Designing an antibody Fv against 5-hydroxyisourate hydrolase

The site on 5-hydroxyisourate hydrolase posed a problem of mixed chemistry. Its exposed strands, with the neighbouring loops and helix, set basic and acidic side chains close together beside small hydrophobic ones. A binder had to cover the nonpolar surface while compensating the polar groups for the water they lost.

Target sequence: MKSISTHILDVSRGRPAAGVHVKLDHLSQGDFKRAAVGVTDADGRIRDWQFTLVAGTWRIRFETAAYFENLKEPYFYPYVEIVFDVHDASQHYHVPLLLSAYGFSTYRGS

Starting Fv: VH: EVQLVQSGAEVKKPGSSVKVSCKASGGNFRSYYLSWVRQAPGQGLEWMGGIDLRDGIANYAQKFQGRVTITADESTSTAYMELSSLRSEDTAVYYCARSSLADFLLLGSWGQGTLVTVSS VL: NFMLTQPHSVSESPGKTVTISCTRSSGSITSTLVYWYQQRPGSAPTTVIYRNDQRPSGVPDRFSGSIDSSSNSASLTISGLKTEDEADYYCQSYSTSGAYLVFGGGTKLTVL

This is the structural model for those sequences.
Amino acid sequence: MKSISTHILDVSRGRPAAGVHVKLDHLSQGDFKRAAVGVTDADGRIRDWQFTLVAGTWRIRFETAAYFENLKEPYFYPYVEIVFDVHDASQHYHVPLLLSAYGFSTYRGS
Amino acid sequence: EVQLVQSGAEVKKPGSSVKVSCKASGGNFRSYYLSWVRQAPGQGLEWMGGIDLRDGIANYAQKFQGRVTITADESTSTAYMELSSLRSEDTAVYYCARSSLADFLLLGSWGQGTLVTVSS
Amino acid sequence: NFMLTQPHSVSESPGKTVTISCTRSSGSITSTLVYWYQQRPGSAPTTVIYRNDQRPSGVPDRFSGSIDSSSNSASLTISGLKTEDEADYYCQSYSTSGAYLVFGGGTKLTVL
């Protein structure tokens, strides 16, 4: 059972961003602790990462530079981090990344 | 191209501590993970722990939790592994290994190894 | 949390094909990635396969990697075996919780 999920879409190409390394951290007693890691699959998703969801501040980091380097494209961001609050640990939090070389968007999905 | 140069061999007594250094040259120090892997004589590779050099988050194998501390000093481009309460079974070659941002789970560059001998 | 089990040793004649298995004890091998390292005596390991089936520059194409989801295992296959391939081979994967790396126990390849 996953309580935080993500999906990376390469919006300039209209397809999922596969092979992106992702780290998930939780802020505990003033320090981020590594809760999970993963690599996006062919659908741009991480399957089977497991962790205990608790209320508080979470951080997801996408290692996006290597993705663009493999495509031989210039890019602006060395990586992308999204920091968000979990107020209700019984819910599912979908945190997708809409990615291009010089911009990105995120939102809380469903 | 990146080189990892480790400190020299050490002989230690049981109960003491050892601190091995790993100096990285080439590349941006903060853009990497650095792991410590040991190999006892005639044995396999054993991951001890690692540190994300960008955010300073260290992770340790459960077997070494409480005895190992991994740190880094960006100003000298050097990572350190300290193992305390040494026992004879800690006699091993200790390697540092570095992962690129492209694949932070791949141990792509390795130091030359540091022999630590624990003898009574 | 999991182990990677490799055969302790394998041997085969020059020119033949050998396969070294790496079986994951818990969790799906398909939810992670597998890496393979070669180590010669007195030397640090070097990468021969990364991300299940990719070869670094300089690694001959007779080295290949594969995943078998039904047996929950990875394999390193070396075809056209040469005496210089005699070494220890380690698989490595990771835990998706806590970012822990795990090595297989290693396989000694003898080329006779």
């Amino acid at each position: 059972m996953k309580s935080i999920s993500t999906h990376i879409l390469d919006v300039s190409r209209g397809r999922p961003a596969a092979g992106v390394h992702v780290k998930l951290d939780h802020l505990s007693q003033g320090d981020f602790k590594r809760a999970a890691v993963g690599v996006t699959d062919a659908d741009g998703r991480i399957r089977d990462w497991q962790f205990t969801l608790v209320a508080g501040t979470w951080r997801i980091r996408f290692e996006t530079a290597a993705y663009f380097e493999n495509l031989k494209e210039p890019y602006f961001y060395p990586y992308v981090e999204i920091v968000f609050d979990v107020h209700d640990a019984s819910q599912h939090y979908h945190v997708p990344l809409l990615l291009s070389a010089y911009g990105f968007s995120t939102y809380r999905g469903s | 191209e990146v080189q990892l140069v480790q400190s020299g061999a050490e002989v230690k007594k049981p109960g003491s501590s050892v601190k091995v250094s790993c100096k990285a040259s080439g590349g941006n120090f903060r853009s990497y993970y650095l792991s410590w892997v040991r190999q006892a004589p005639g044995q396999g590779l054993e991951w001890m722990g690692g540190i994300d050099l960008r955010d300073g988050i260290a992770n340790y194998a459960q077997k070494f939790q409480g005895r190992v501390t991994i740190t880094a000093d960006e100003s000298t481009s050097t990572a350190y592994m300290e193992l305390s309460s040494l026992r004879s079974e800690d006699t091993a070659v200790y390697y540092c290994a570095r992962s690129s941002l492209a694949d932070f789970l791949l141990l792509g560059s390795w130091g030359q190894g540091t022999l630590v001998t624990v003898s009574s | 949390n999991f182990m990677l089990t490799q055969p302790h040793s394998v041997s085969e004649s020059p020119g033949k094909t050998v396969t070294i298995s790496c079986t994951r004890s818990s969790g799906s091998i398909t939810s992670t990635l597998v890496y393979w390292y070669q180590q010669r005596p007195g030397s640090a390991p070097t990468t021969v396969i990364y991300r299940n089936d990719q070869r670094p520059s300089g690694v001959p194409d007779r080295f290949s990697g594969s995943i078998d989801s039904s047996s929950n295992s990875a394999s390193l296959t070396i075809s056209g075996l040469k005496t210089e391939d005699e070494a220890d081979y380690y698989c490595q994967s990771y835990s998706t919780s806590g970012a822990y790396l795990v090595f297989g126990g290693g396989t000694k390849l003898t080329v006779l």

Binder residues carry the prefix H: (heavy chain) or L: (light chain), and target residues carry none. Numbering is sequential along each chain and follows no antibody scheme. All structures and changes in binding were predicted by computer, and none was measured. A script chose the substitutions and applied them to the template, the best design so far.

In the starting model, CDR-H2 faced the target's K23, R34 and R61, CDR-H3 lay over H21, and CDR-L3 made backbone hydrogen bonds to A35 and V37.

Design 1, H:I57R+H:L101V, was predicted to be strongly deleterious. H:I57 had rested against F32 and R34, whereas H:L101 had only grazed E63. The variant could not be placed reliably, so its contacts were unknown. An arginine beside R34 may have replaced packing with repulsion, although the two substitutions were not separated.

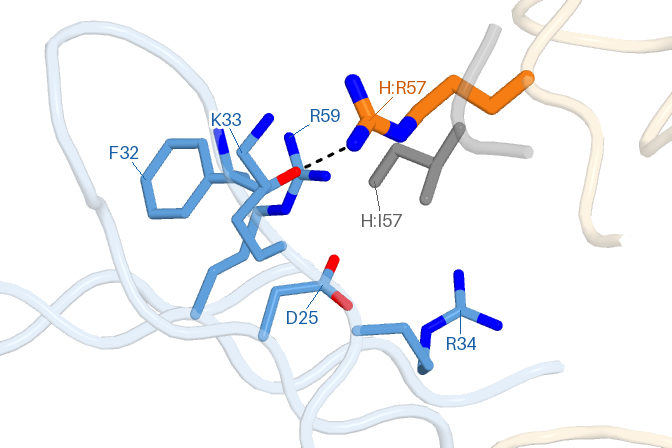
H:I57R is shown near F32, R34 and R59, with the old side chain gray, the new one orange and target residues blue. Each close-up shows one of several predicted models, with close polar atoms joined by dashes; a bond that most other predictions lack is treated as absent in the text.

In design 2, H:R54G+H:N59F, predicted affinity fell sharply. H:R54 had formed a salt bridge with E63 and packed against R61 and Y79, despite the nearby positive charges, and H:N59 had touched R34. No dependable complex emerged. Glycine may have cost contacts and loosened the loop, or phenylalanine may have crowded R34.

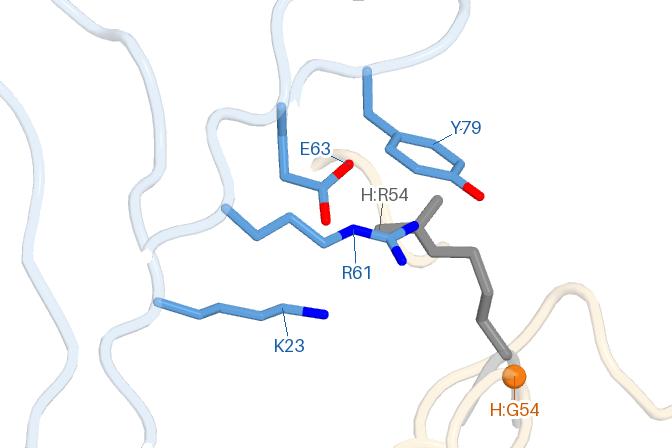
H:R54G is shown with K23, R61, E63 and Y79.

Design 3, H:D55Q+H:A102M, was predicted to boost binding. H:D55 had formed salt bridges with R34, R59 and R61 but lay close to the acidic D25. Glutamine instead hydrogen-bonded to R34 and E81 and leaned on R61. In CDR-H3, methionine kept alanine's contact with A66 and reached along the helix to E69. Meanwhile, H:R54 lost its E63 salt bridge and R61 packing, along with its unfavourable closeness to K23. Wider helix coverage or reduced repulsion could have explained the gain. This design became the template.

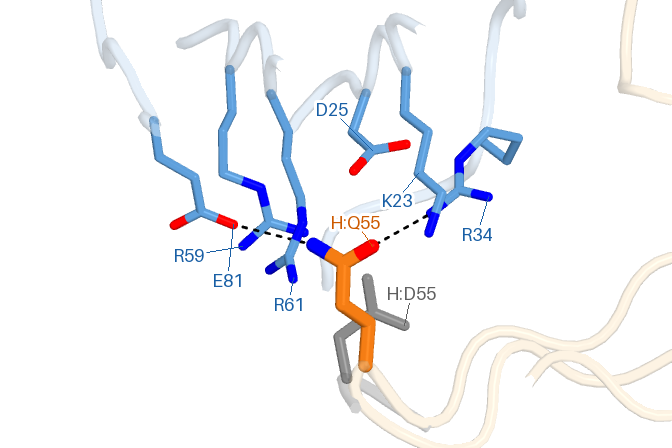
H:D55Q is shown among D25, R34, R59, R61 and E81.

With H:M102N+H:L105Q, design 4 suffered a large fall in predicted affinity. H:M102 had covered A66 and E69, and H:L105 had lain against H21. The new arrangement was uncertain, but amides are costly to bury without hydrogen-bond partners and probably suited these contacts less well than hydrophobic side chains.

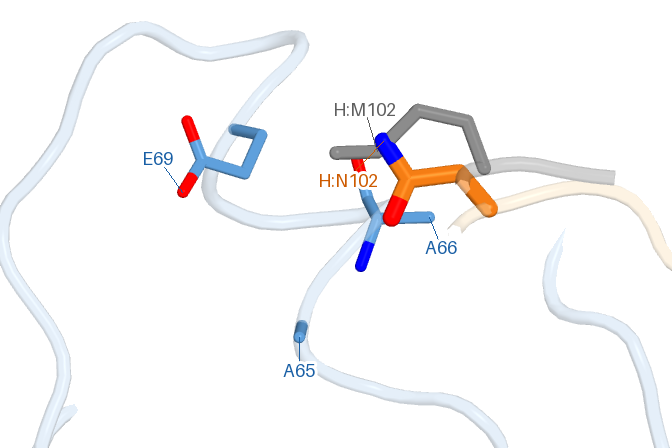
H:M102N is overlaid on the template's pose beside A65, A66 and E69.

Design 5, H:I57M+H:L105S, was also predicted to diminish binding greatly, and it yielded no trustworthy pose. Serine was probably too small and polar to replace leucine against H21, while flexible methionine may have fitted F32 and R34 less snugly than branched isoleucine.

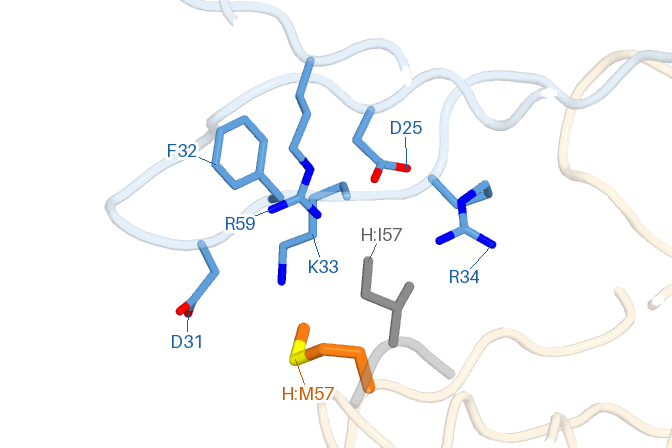
H:I57M is overlaid on the template's pose near F32 and R34.

For design 6, H:M102R+L:T96Y, predicted affinity fell. Arginine retained the A66 contact and added a salt bridge to E69. Tyrosine kept threonine's contact with W49 and spread over V37, G38, I46 and D48, but the backbone hydrogen bond to V37 disappeared. The added contacts thus brought no net benefit, perhaps because backbone pairing mattered more, or because an exposed salt bridge was a poor exchange for methionine packing.

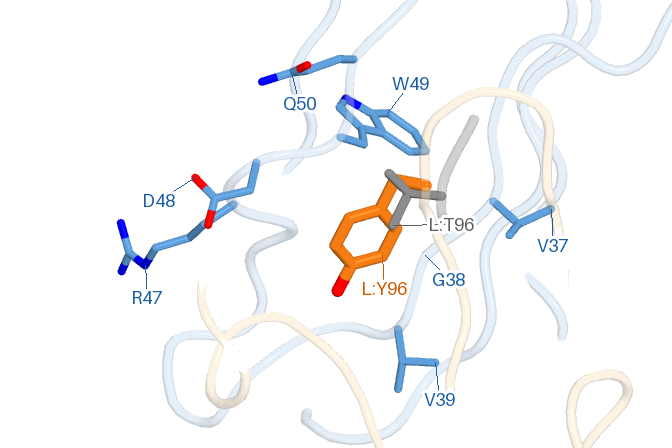
L:T96Y is shown with V37, G38, D48 and W49.

Design 7 combined H:L105I+L:S97K and was predicted to be deleterious. Isoleucine scarcely reached H21, against which leucine had packed. Lysine, like the serine before it, only skimmed the surface around A35 and Q50, and L:S31 lost a hydrogen bond to D48. The thinner H21 contact suggested that shape mattered at H:105, since even an isomer of leucine did not reproduce it.

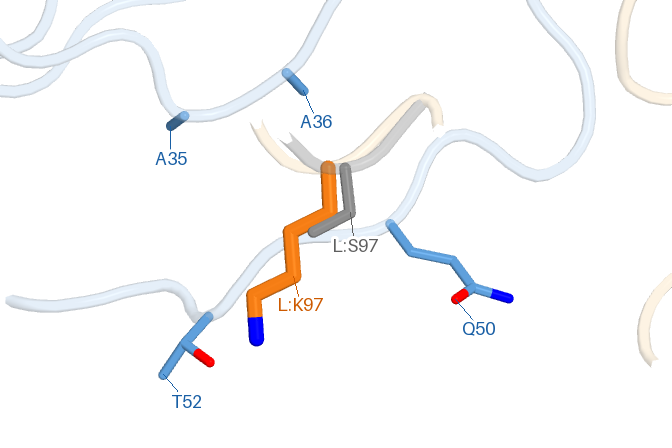
L:S97K is shown near A35, A36 and Q50.

In design 8, L:Y35I+L:S95Y, predicted affinity dropped steeply. L:Y35 had made only marginal contact with H21, as had L:S95 with V37, and the variant had no reliable placement. The contacts did not explain the loss, although either residue might have supported the binder's own loops.

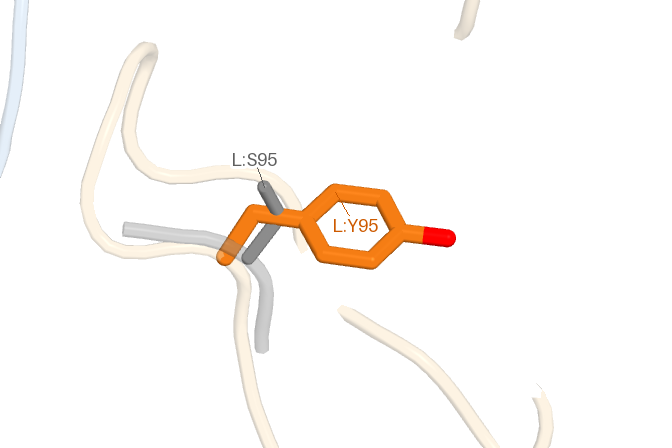
L:S95Y is overlaid on the template's pose, with no target residue near enough to draw.

Design 9, H:F104W+L:R51T, was predicted to be severely deleterious. H:F104 had nestled among H21, K23, V37 and E63, while L:R51 had hydrogen-bonded to H21 and the backbone of G19. The resulting model was too uncertain to interpret. Tryptophan may have been too bulky for that space, and threonine was probably too short to preserve arginine's bonds.

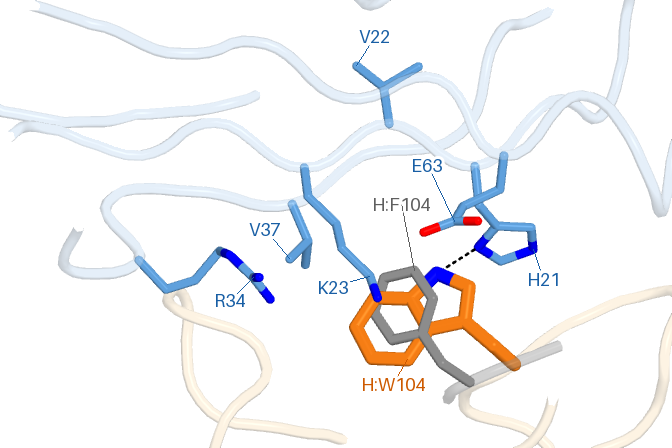
H:F104W is shown among H21, V22, K23, V37 and E63.

Design 10, L:S31Y+L:S97L, was predicted to be roughly neutral. L:Y31 gave up serine's hydrogen bond to D48 and packed against R47 and D48, while L:L97 made firmer contact with Q50. These positions appeared tolerant, though a gain and a loss could have cancelled. Design 3 remained the template.

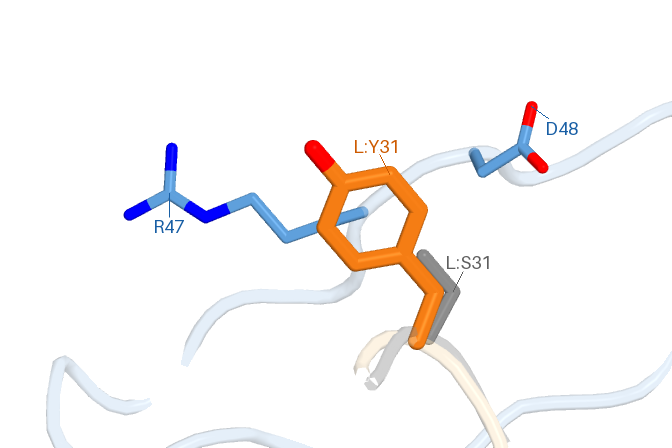
L:S31Y is shown beside R47 and D48.

With design 11, H:Y33D+H:Q55D, predicted affinity rose. H:Y33 had merely brushed R34, whereas aspartate there formed a salt bridge with K23. Restoring H:D55 exchanged glutamine's hydrogen bonds for salt bridges to R34, R59 and R61, again close to D25. In addition, H:D52 regained a salt bridge to R61, H:M102 reached N70, and H:F104 touched V22. The clustered aspartates plausibly complemented the basic patch, though neither substitution could be credited alone. Both were carried into the new template.

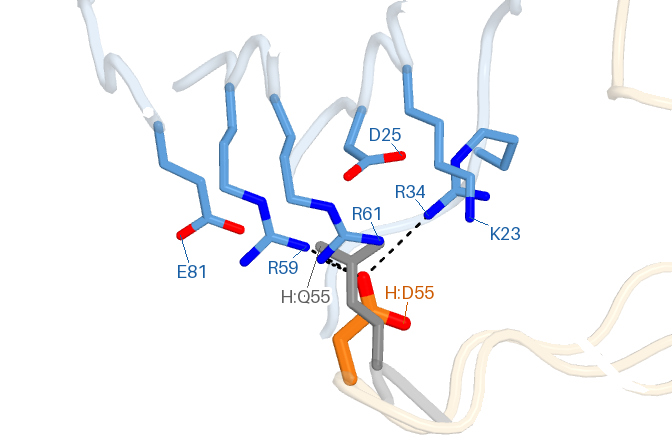
H:Q55D is shown with K23, D25, R34, R59 and R61.

Design 12, H:D55E+H:D103R, was predicted to diminish binding drastically. H:D55 had engaged the target's arginines, and H:D103 had rested on H21. No credible pose was obtained. The longer glutamate may have misplaced its carboxylate, and arginine brought bulk and positive charge toward an already basic region.

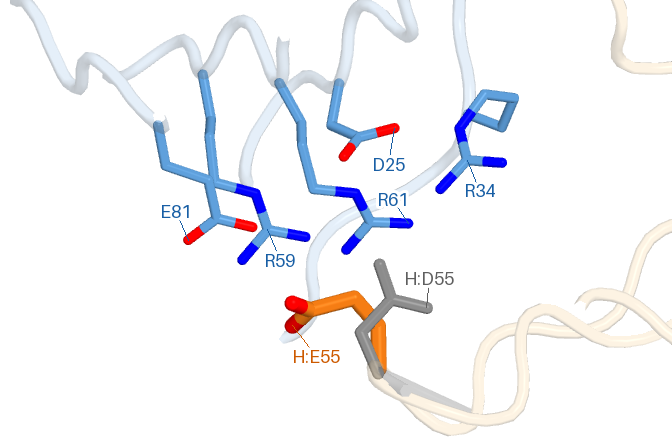
H:D55E is overlaid on the template's pose near R34, R59 and R61.

For design 13, H:D52I+L:R51Y, the fall in predicted affinity was again large. H:D52 had paired with K23, R34 and R61, and L:R51 had hydrogen-bonded to H21. The new contacts could not be established, but isoleucine had no charge to offer the basic patch, and tyrosine may have missed the histidine.

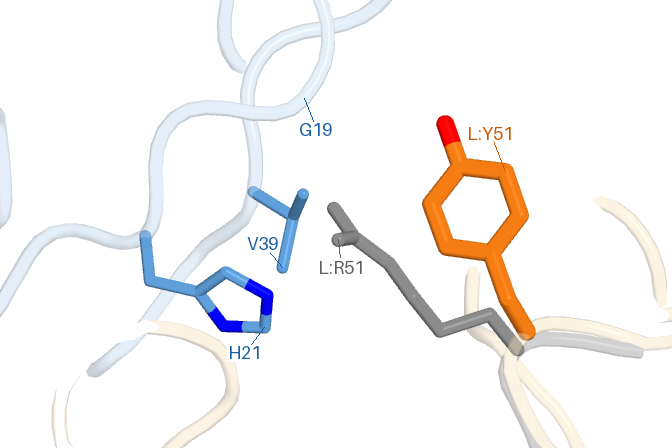
L:R51Y is overlaid on the template's pose beside G19, H21 and V39.

Design 14, L:S95R+L:T96F, left predicted affinity essentially unchanged. L:R95, like serine, hardly touched V37. L:F96 kept the backbone hydrogen bond to V37 and the W49 contact, and added packing on D48. L:Y100 replaced L:Y94 against V37, while the L:S31 bond to D48 and the L:S97 contact with Q50 were lost. An aromatic ring at L:96 therefore seemed acceptable when backbone pairing survived. The template was retained.

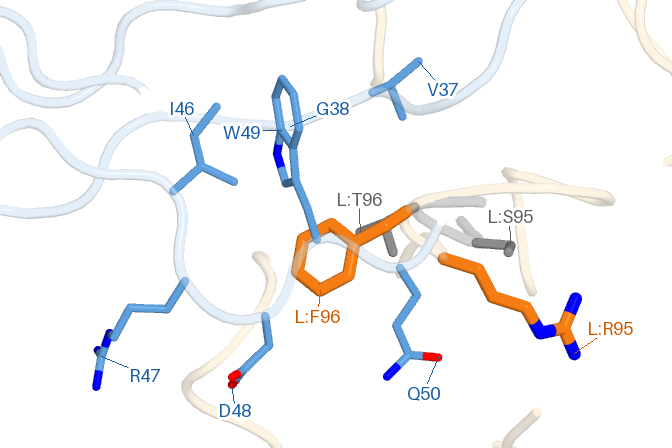
L:S95R+L:T96F is shown with V37, D48, W49 and Q50.

Design 15, H:D55E+L:T96Y, was predicted to diminish binding. Glutamate kept the salt bridges to R59 and R61, lost that to R34, and lay near the acidic E81 instead of D25. Tyrosine left W49 for Q50, and the backbone bond to V37 vanished. So did the L:G98 backbone bond to A35 and the packing of H:M102 on N70 and L:S97 on Q50. As in design 6, disrupted backbone pairing was a plausible cause, although poorer charge matching could have contributed.

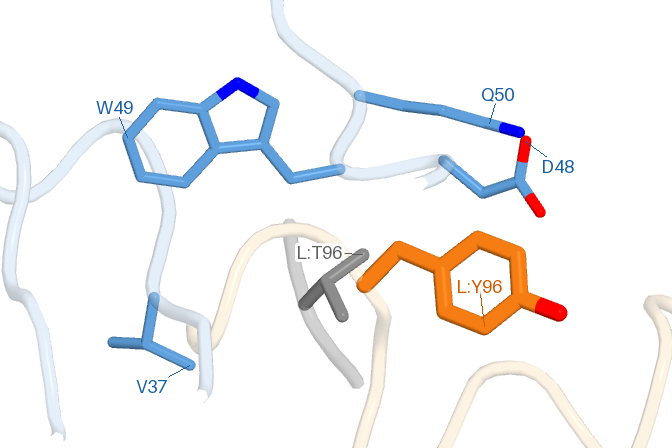
L:T96Y is shown near V37, D48, W49 and Q50.

Design 11 was the best overall, with predicted binding far better than that of the starting Fv. Because H:55 had reverted to aspartate, its net change was only H:Y33D+H:A102M.

Final Fv: VH: EVQLVQSGAEVKKPGSSVKVSCKASGGNFRSYDLSWVRQAPGQGLEWMGGIDLRDGIANYAQKFQGRVTITADESTSTAYMELSSLRSEDTAVYYCARSSLMDFLLLGSWGQGTLVTVSS VL: NFMLTQPHSVSESPGKTVTISCTRSSGSITSTLVYWYQQRPGSAPTTVIYRNDQRPSGVPDRFSGSIDSSSNSASLTISGLKTEDEADYYCQSYSTSGAYLVFGGGTKLTVL

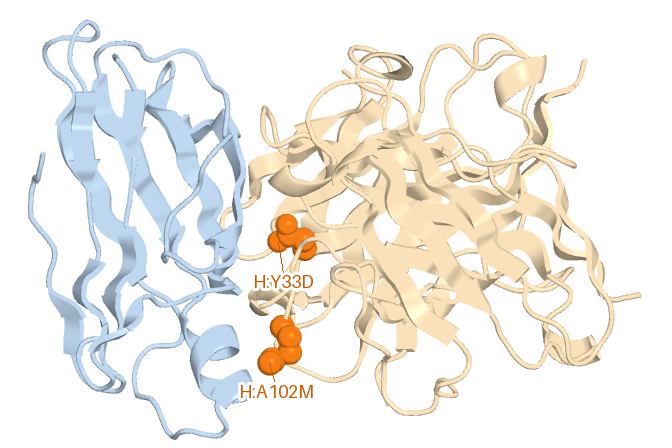
The final complex is shown with the target pale blue, the binder pale orange and the side chains from H:Y33D+H:A102M as orange spheres.

Since substitutions came in pairs, the preferences of single positions remained inferences. The predictions favoured short acidic side chains at H:33, H:52 and H:55, facing K23, R34, R59 and R61. Around them, they favoured well-fitted hydrophobic residues: isoleucine at H:57 against F32, methionine at H:102 along the helix, phenylalanine at H:104 between H21 and V37, and leucine at H:105. In the light chain, they favoured arginine at L:51 to hydrogen-bond with H21, and a CDR-L3 that paired the backbones of L:96 and L:98 with V37 and A35, while L:31 and L:97 allowed some variation. They disfavoured new positive charge near the basic patch, polar or ill-fitting replacements for the hydrophobic residues of CDR-H3, and side-chain contacts gained at the expense of backbone hydrogen bonds.